Minibinder design against a Kocuria rhizophila ImmA/IrrE family metallo-endopeptidase

The surface covered by this 67-residue minibinder was a mostly helical face of the ImmA/IrrE family metallo-endopeptidase from Kocuria rhizophila, with hydrophobic side chains lying beside several arginines. All structures and outcomes here were computed, and none was tested in the laboratory.

Target sequence, possibly one domain of the protein: MHEPFDPWQWAADHGTPIRQARLEHARGYTDGHTIWLDDAHTAAEARCTLTHEIVHLCNGHRTHQPPKEEWRVRAATARLLIPDVTWIRDWPGTVWELADELDVTPEVIRDRVRVWERTRT

Starting binder: MSKIEKKVIKKVLEILKERYDKDMKLGDLKIEVERDEKEDDFYIAYVRDKNGNLIVILVDKEEVEEQ

Predicted starting complex, target first:
Amino acid sequence: MHEPFDPWQWAADHGTPIRQARLEHARGYTDGHTIWLDDAHTAAEARCTLTHEIVHLCNGHRTHQPPKEEWRVRAATARLLIPDVTWIRDWPGTVWELADELDVTPEVIRDRVRVWERTRT
Amino acid sequence: MSKIEKKVIKKVLEILKERYDKDMKLGDLKIEVERDEKEDDFYIAYVRDKNGNLIVILVDKEEVEEQ
């Protein structure tokens, strides 16, 4: 699939409630039904965080997950948001320029690079 | 379709039945498995129903690979 994932549309389609509030120690979380997002964020941050919580929700996660599982969620998030690896392979500019172009955070770019590096032959 | 992809799809169908209590048939779903046999320790499965609704399932490689 070449089109980037749209987490706002996903939540609307699945009837998943999204709440925005001040979260002192997290960018977002889910209890397995509702997704909460910290209200101090850019649009790119919200998009990335929401996608991350959707992956948790799809996999039945209701609480914090151990680091190994968190990496799996981050890897899936990066693949969903950046499905076309040529953006990573062929980009001549900086990470923050690419993040702006793709409407993601630099963290997601770095995760996508890590995914690509692990799959290289 | 590879042997590993078939095993992952079988596991995904089991997960859908257990977690979502759905009595699903193979023909009712479109399941795409990320074809990265060099991934660390998991597969990513993209499961779409007839309406295009997507569920993203993470599958542990140890649950589907045999000695």

Each candidate was made from the current lead, initially the starting binder, and compared with it. Replacements were always in the binder.

1. The first candidate changed D to E at position 36, a loop residue that formed a salt bridge with target R79 and packed against T119. Computed binding went up, and this became the current lead. E36 kept the same partners, so the contacts did not explain the gain, though the longer side chain may have reached them more comfortably.

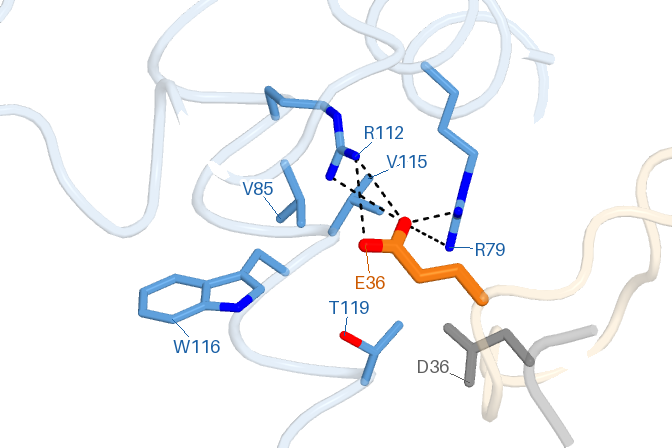
D to E at position 36 near target R79, R112 and T119, with the old side chain gray, the new one orange and target residues blue. Here and below, any dashes link polar atoms that lie close in one sampled model; some don't hold up in repeat predictions, and the text doesn't count them.

2. Two loop replacements came together, E to R at position 37 and D to L at position 41. E37 had grazed target T119, while D41 had a salt bridge and a backbone hydrogen bond with target R72. Computed binding fell sharply. R37 sat near the like charge of target R114, L41 hardly reached R72, and binder D40 lost its salt bridge to target R118. Making the loop less acidic probably suited these arginines poorly.

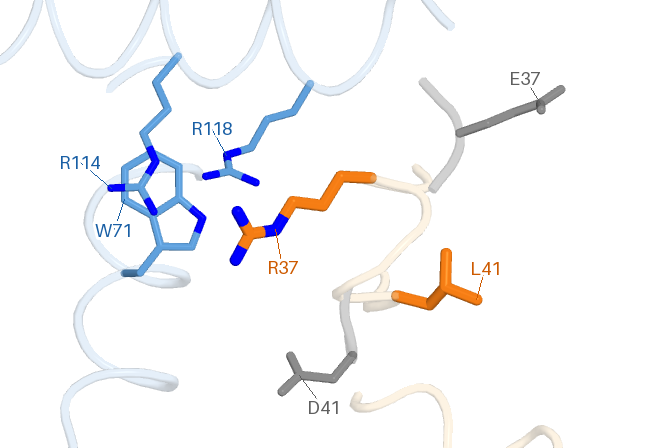
E to R at position 37 and D to L at position 41 near target W71, R114 and R118, with the old binder overlaid on the new pose.

3. This candidate swapped E to D at position 39 and D to E at position 41. These loop acids had formed salt bridges with target R79 and R72, respectively. The pair was expected to hurt badly. Both new residues paired with target R118 instead, and binder Y20 lost its hydrogen bond to the backbone of target C58. Charge was unchanged, suggesting that the placement of the acids mattered.

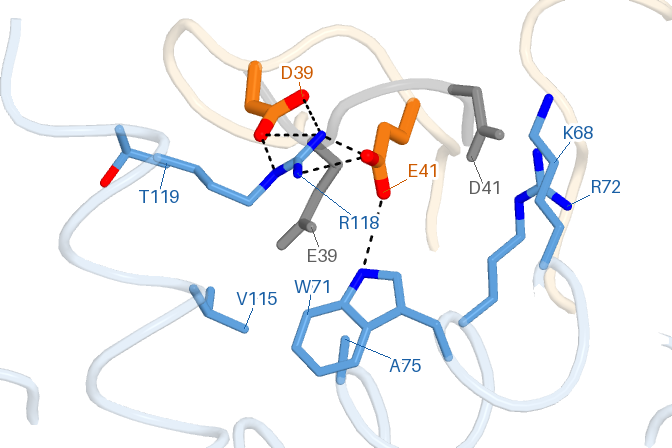
E to D at position 39 and D to E at position 41 near target K68, R72 and R118.

4. Y to Q at position 46, in strand 2, accompanied L to Y at position 54, in strand 3. Y46 had rested on target L80, and L54 had packed on target F5 with backbone hydrogen bonds to W10 and H14. Computed binding dropped steeply. The binder could not be placed reliably, so lost hydrophobic packing at 46 and crowding at 54 remained only possible explanations.

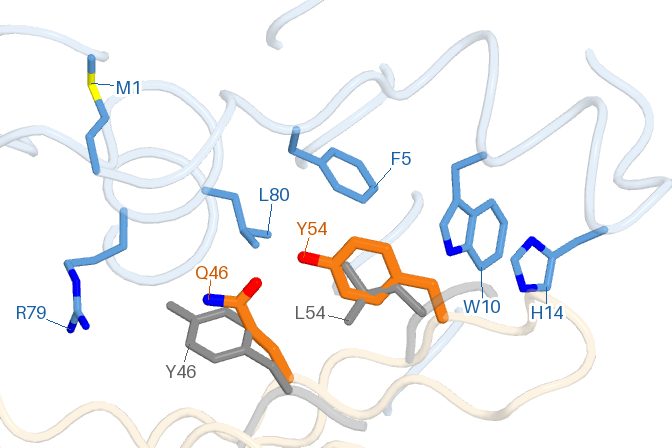
Y to Q at position 46 and L to Y at position 54 near target F5, W10, H14 and L80.

5. Histidine entered twice, as R to H at position 19 in helix 1 and I to H at position 57 in strand 3. R19 had packed on target N59 and hydrogen-bonded to its backbone, whereas I57 only brushed target C58 and N59. The predicted effect was a large loss of binding. H19 made no lasting contact, and H57 stayed marginal. Histidine may have been too short at 19, or may have disturbed the binder's own packing at 57.

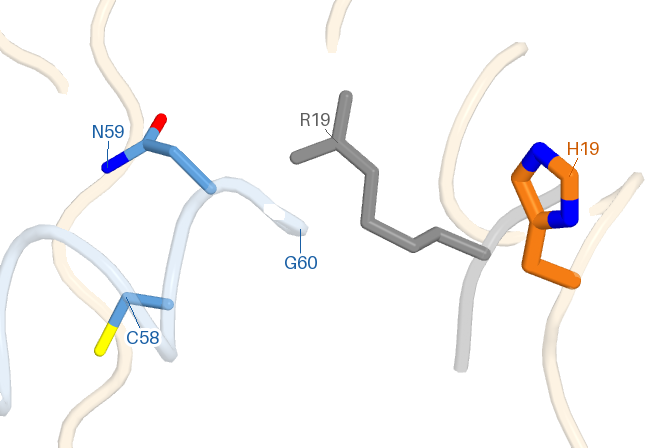
R to H at position 19 near target C58, N59 and G60.

6. The next replacements were D to E at position 40 and F to Y at position 42. Loop residue D40 had a salt bridge with target R118, and F42 in strand 2 lay against target R72. Computed binding held roughly level, and the current lead stayed. E40 kept the bridge, packed on R118 and hydrogen-bonded to target W71, while Y42 still lay on R72. Binder E39 gained hydrogen bonds to target R118 and T121, but the extra contacts brought no clear benefit.

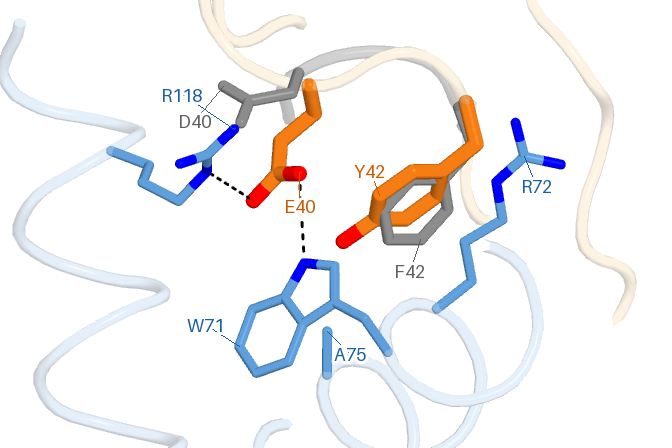
D to E at position 40 and F to Y at position 42 near target W71, R72 and R118.

7. L to P at position 54 altered the strand residue that packed on target F5 and made backbone hydrogen bonds to W10 and H14. This was expected to hurt. P54 retained F5 and W10 but lost the H14 bond, plausibly because proline has no backbone NH to donate. Binder N53 gained contacts with target W10 and D13, while binder E34 stopped packing on target R79.

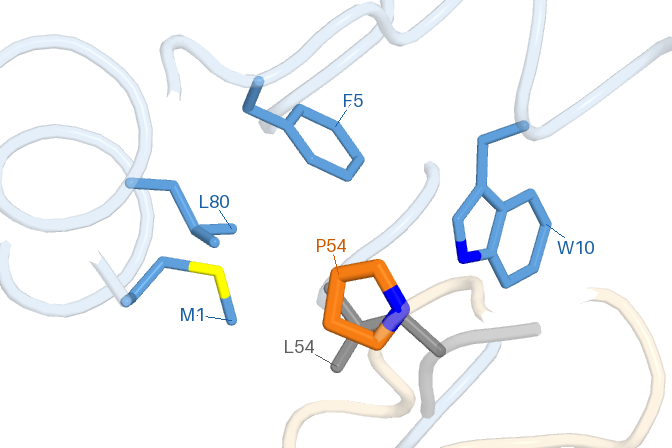
L to P at position 54 near target M1, F5, W10 and L80.

8. E to A at position 36 removed the acid that paired with target R79 and packed on T119. Computed binding hardly moved, and E36 was retained. Alanine only skimmed both partners, and binder D40 lost its bridge to target R118. The loop may have compensated, since binder R35 gained a backbone hydrogen bond to target R79, and binder E37 and K38 engaged target R118.

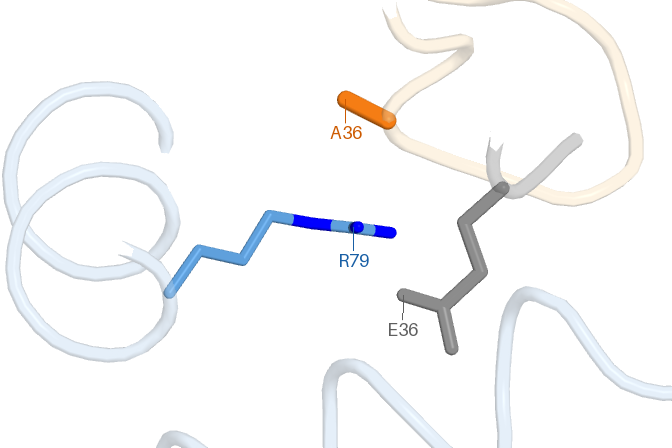
E to A at position 36 beside target R79, with the old binder overlaid on the new pose.

9. This candidate combined Y to H at position 20 with E to F at position 37. Y20, in helix 1, had packed on target C58 and hydrogen-bonded to the backbone of target L57 and C58; E37 had only grazed target T119. The pair was expected to help and became the current lead. H20 made little contact, but F37 packed against target A75, R79 and V115. An aromatic ring on this largely nonpolar patch was a plausible source of the gain, although neither replacement was tried alone.

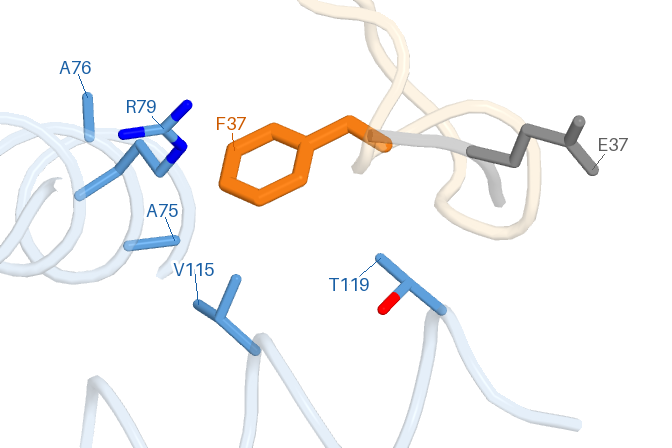
E to F at position 37 near target A75, R79 and V115, with the old binder overlaid on the new pose.

10. M to A at position 24 was paired with D to E at position 40. M24, in a loop, had no consistent target contact, while D40 packed on target R118 and formed a salt bridge with it. Computed binding rose, and both replacements entered the current lead. A24 stayed clear of the target, E40 added a hydrogen bond to target W71, and binder H20 now packed on target C58. Glutamate's reach may have helped, but the same bond had brought no clear gain in candidate 6, so the credit remained uncertain.

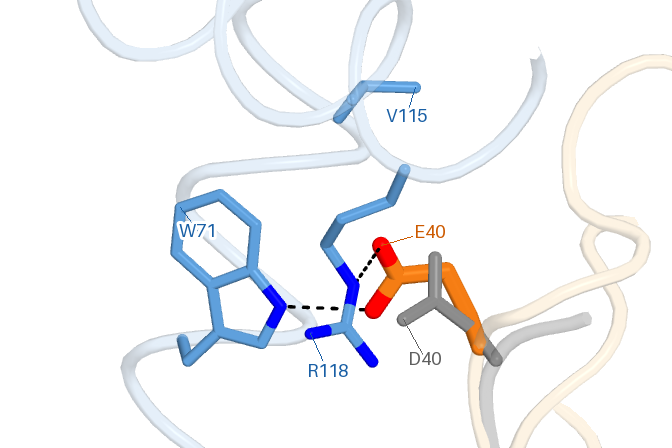
D to E at position 40 near target W71, V115 and R118.

11. E to M at position 32, in strand 1, came with L to H at position 58, in strand 3. E32 had hydrogen-bonded to the backbone of target M1. L58 had nestled among target V55, N59, R72 and V73, with a backbone hydrogen bond to N59. Computed binding went down sharply, and no dependable pose emerged. A polar ring may have fitted poorly in the leucine's pocket, though the change at 32 could also have contributed.

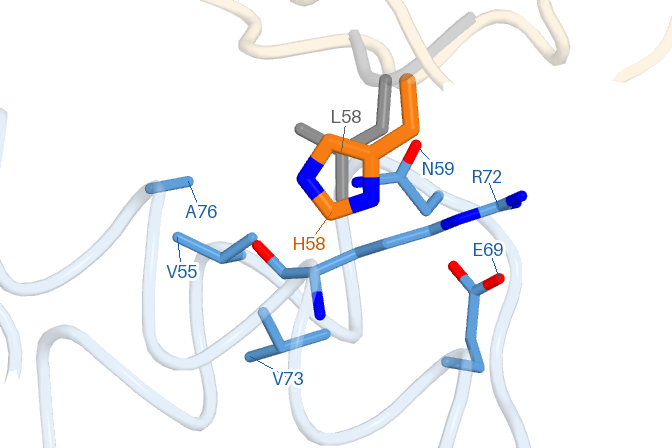
L to H at position 58 near target V55, N59, R72 and V73.

12. Two strand residues were made smaller, F to L at position 42 and I to V at position 55. They had packed on target R72 and C58, respectively. A large drop in computed binding followed. Both kept their partners, and binder E40 gained a backbone hydrogen bond to target R72. However, binder D41 lost its salt bridge to R72, and binder E39 its backbone bond to target R118. Reduced bulk may have shifted the neighbouring loop.

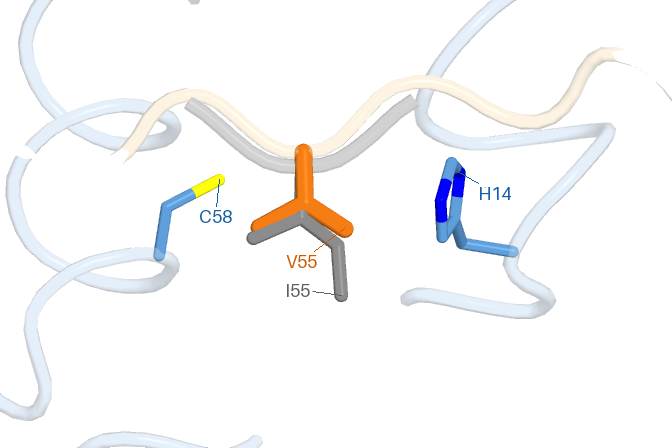
I to V at position 55 near target H14 and C58.

13. E to G at position 39 stripped the side chain from a loop residue that now packed on target R118 and made a backbone hydrogen bond to it. This was expected to make little difference, and the current lead stood. G39 only brushed target R118 and T119, suggesting that the glutamate contributed little in this version of the loop.

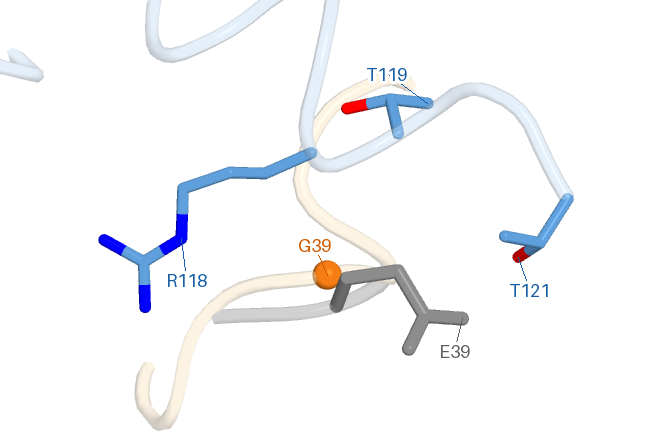
E to G at position 39 near target R118, T119 and T121.

14. E to W at position 34 was tried with R to L at position 48. Loop residue E34 had packed on target R79 and formed a salt bridge with it; R48, in strand 2, scarcely reached target M1. Computed binding went down. W34 packed on target R79 and L80, while L48 had no stable contact. Despite some new packing elsewhere, binder E32 and L54 lost target M1, and binder E36 lost a salt bridge it had acquired with target R112. The added packing apparently did not make up for the lost polar contacts.

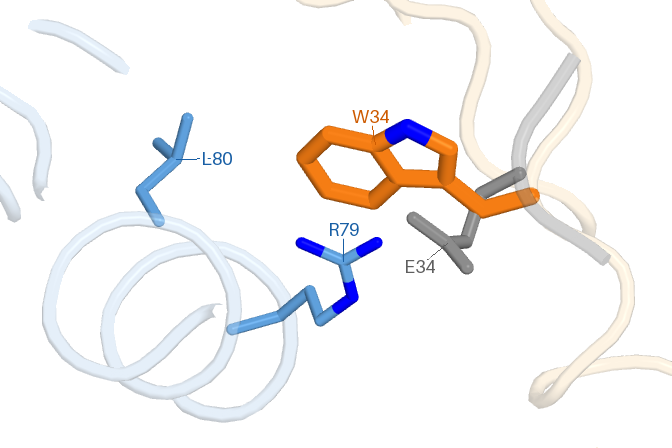
E to W at position 34 near target R79 and L80.

15. E to Y at position 34 went with Y to H at position 46. E34 had paired with target R79, and Y46 had covered target M1 and L80. The combination was expected to hurt. Y34 packed on R79 without a salt bridge, and H46 kept only L80. The bonds from binder E32 to target M1 and from binder E36 to target R112 again disappeared. Together with candidate 14, this suggested that position 34 preferred an acid to an aromatic ring, though neither candidate isolated it.

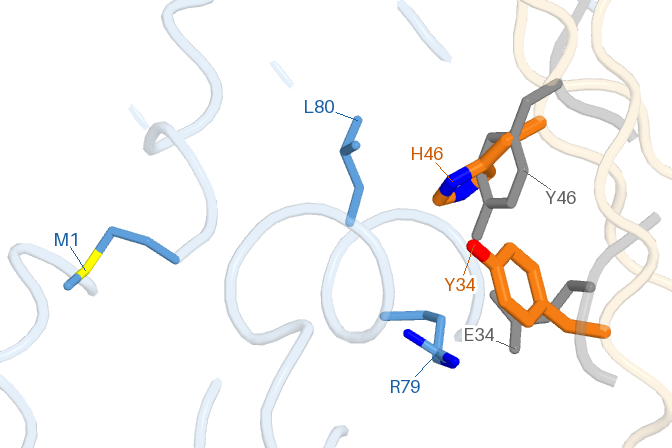
E to Y at position 34 and Y to H at position 46 near target M1, R79 and L80.

16. This candidate changed I to Y at position 44 and L to G at position 58. I44, in strand 2, had sat on target A76, and L58 had filled the pocket formed by target V55, N59, R72 and V73. Computed binding fell a long way, and the binder's placement became uncertain. Glycine would have left the pocket empty, and tyrosine may have been too large against A76.

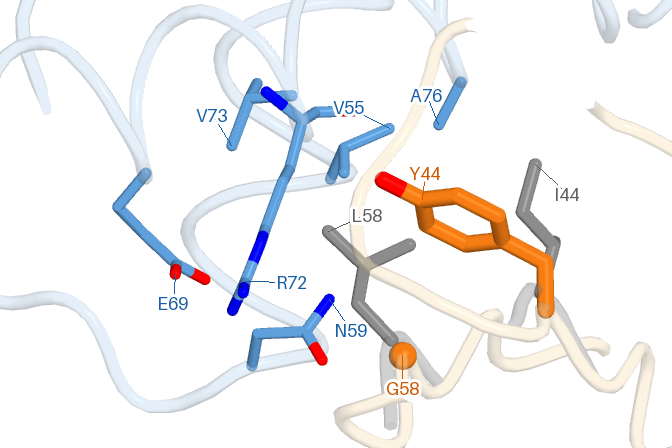
I to Y at position 44 and L to G at position 58 near target V55, V73 and A76, with the variant overlaid on the earlier design's pose.

17. I to Q at position 57 and L to D at position 58 made adjacent residues of strand 3 polar. I57 had lightly touched target C58 and N59, while L58 had packed between target V55, N59, R72 and V73. The pair was expected to hurt severely, and it gave no trustworthy pose. Burying a charge beside the valines was probably costly. Every replacement of L58 had fared badly, though always alongside another change.

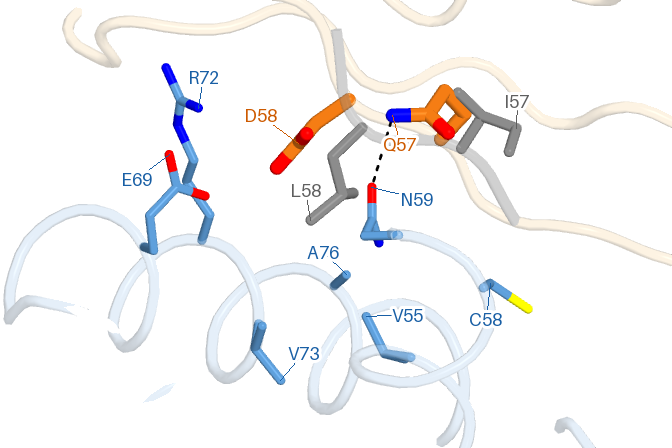
I to Q at position 57 and L to D at position 58 near target V55, C58, N59 and V73.

Candidate 10 was the best design overall, with a confidently modelled interface and computed binding far above that of the starting binder. It carried Y to H at position 20, M to A at position 24, D to E at positions 36 and 40, and E to F at position 37.

Final binder: MSKIEKKVIKKVLEILKERHDKDAKLGDLKIEVEREFKEEDFYIAYVRDKNGNLIVILVDKEEVEEQ

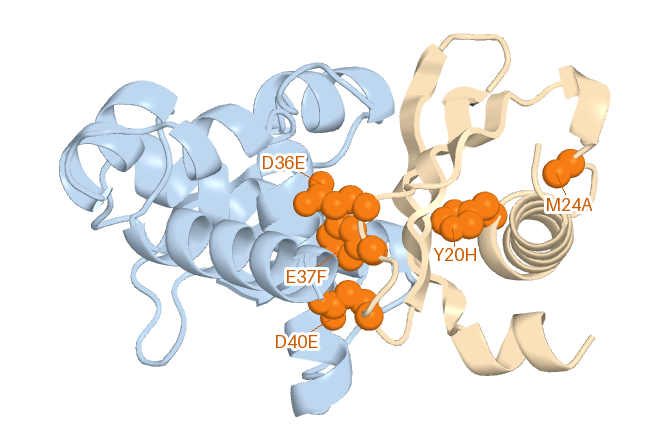
The final complex, with the target pale blue, the binder pale orange and side chains that differ from the start shown as orange spheres.

For this target, the predictions favored a hydrophobic strand surface next to an acidic loop. Binder L54, V56 and L58 combined packing with backbone hydrogen bonds to target W10, H14 and N59, with leucine preferred in the pocket at 58. Binder F42, I44, Y46 and I55 supplied nonpolar packing on target R72, A76, L80 and C58, respectively, and binder R19 reached the backbone of target N59.

In the loop, the predictions favored E34 facing target R79, D41 facing target K68 and R72, E40 reaching target W71 and R118, and aromatic F37 on target A75, R79 and V115. Glutamate was preferred to aspartate at 36, although alanine there and glycine at 39 were tolerated. The changes to avoid were proline at 54 and, on the weaker evidence of paired replacements, polar residues or glycine at 58, a positive charge at 37, aromatics at 34, smaller side chains at 42 and 55 together, and anything that broke the salt bridge from binder D41 to target R72.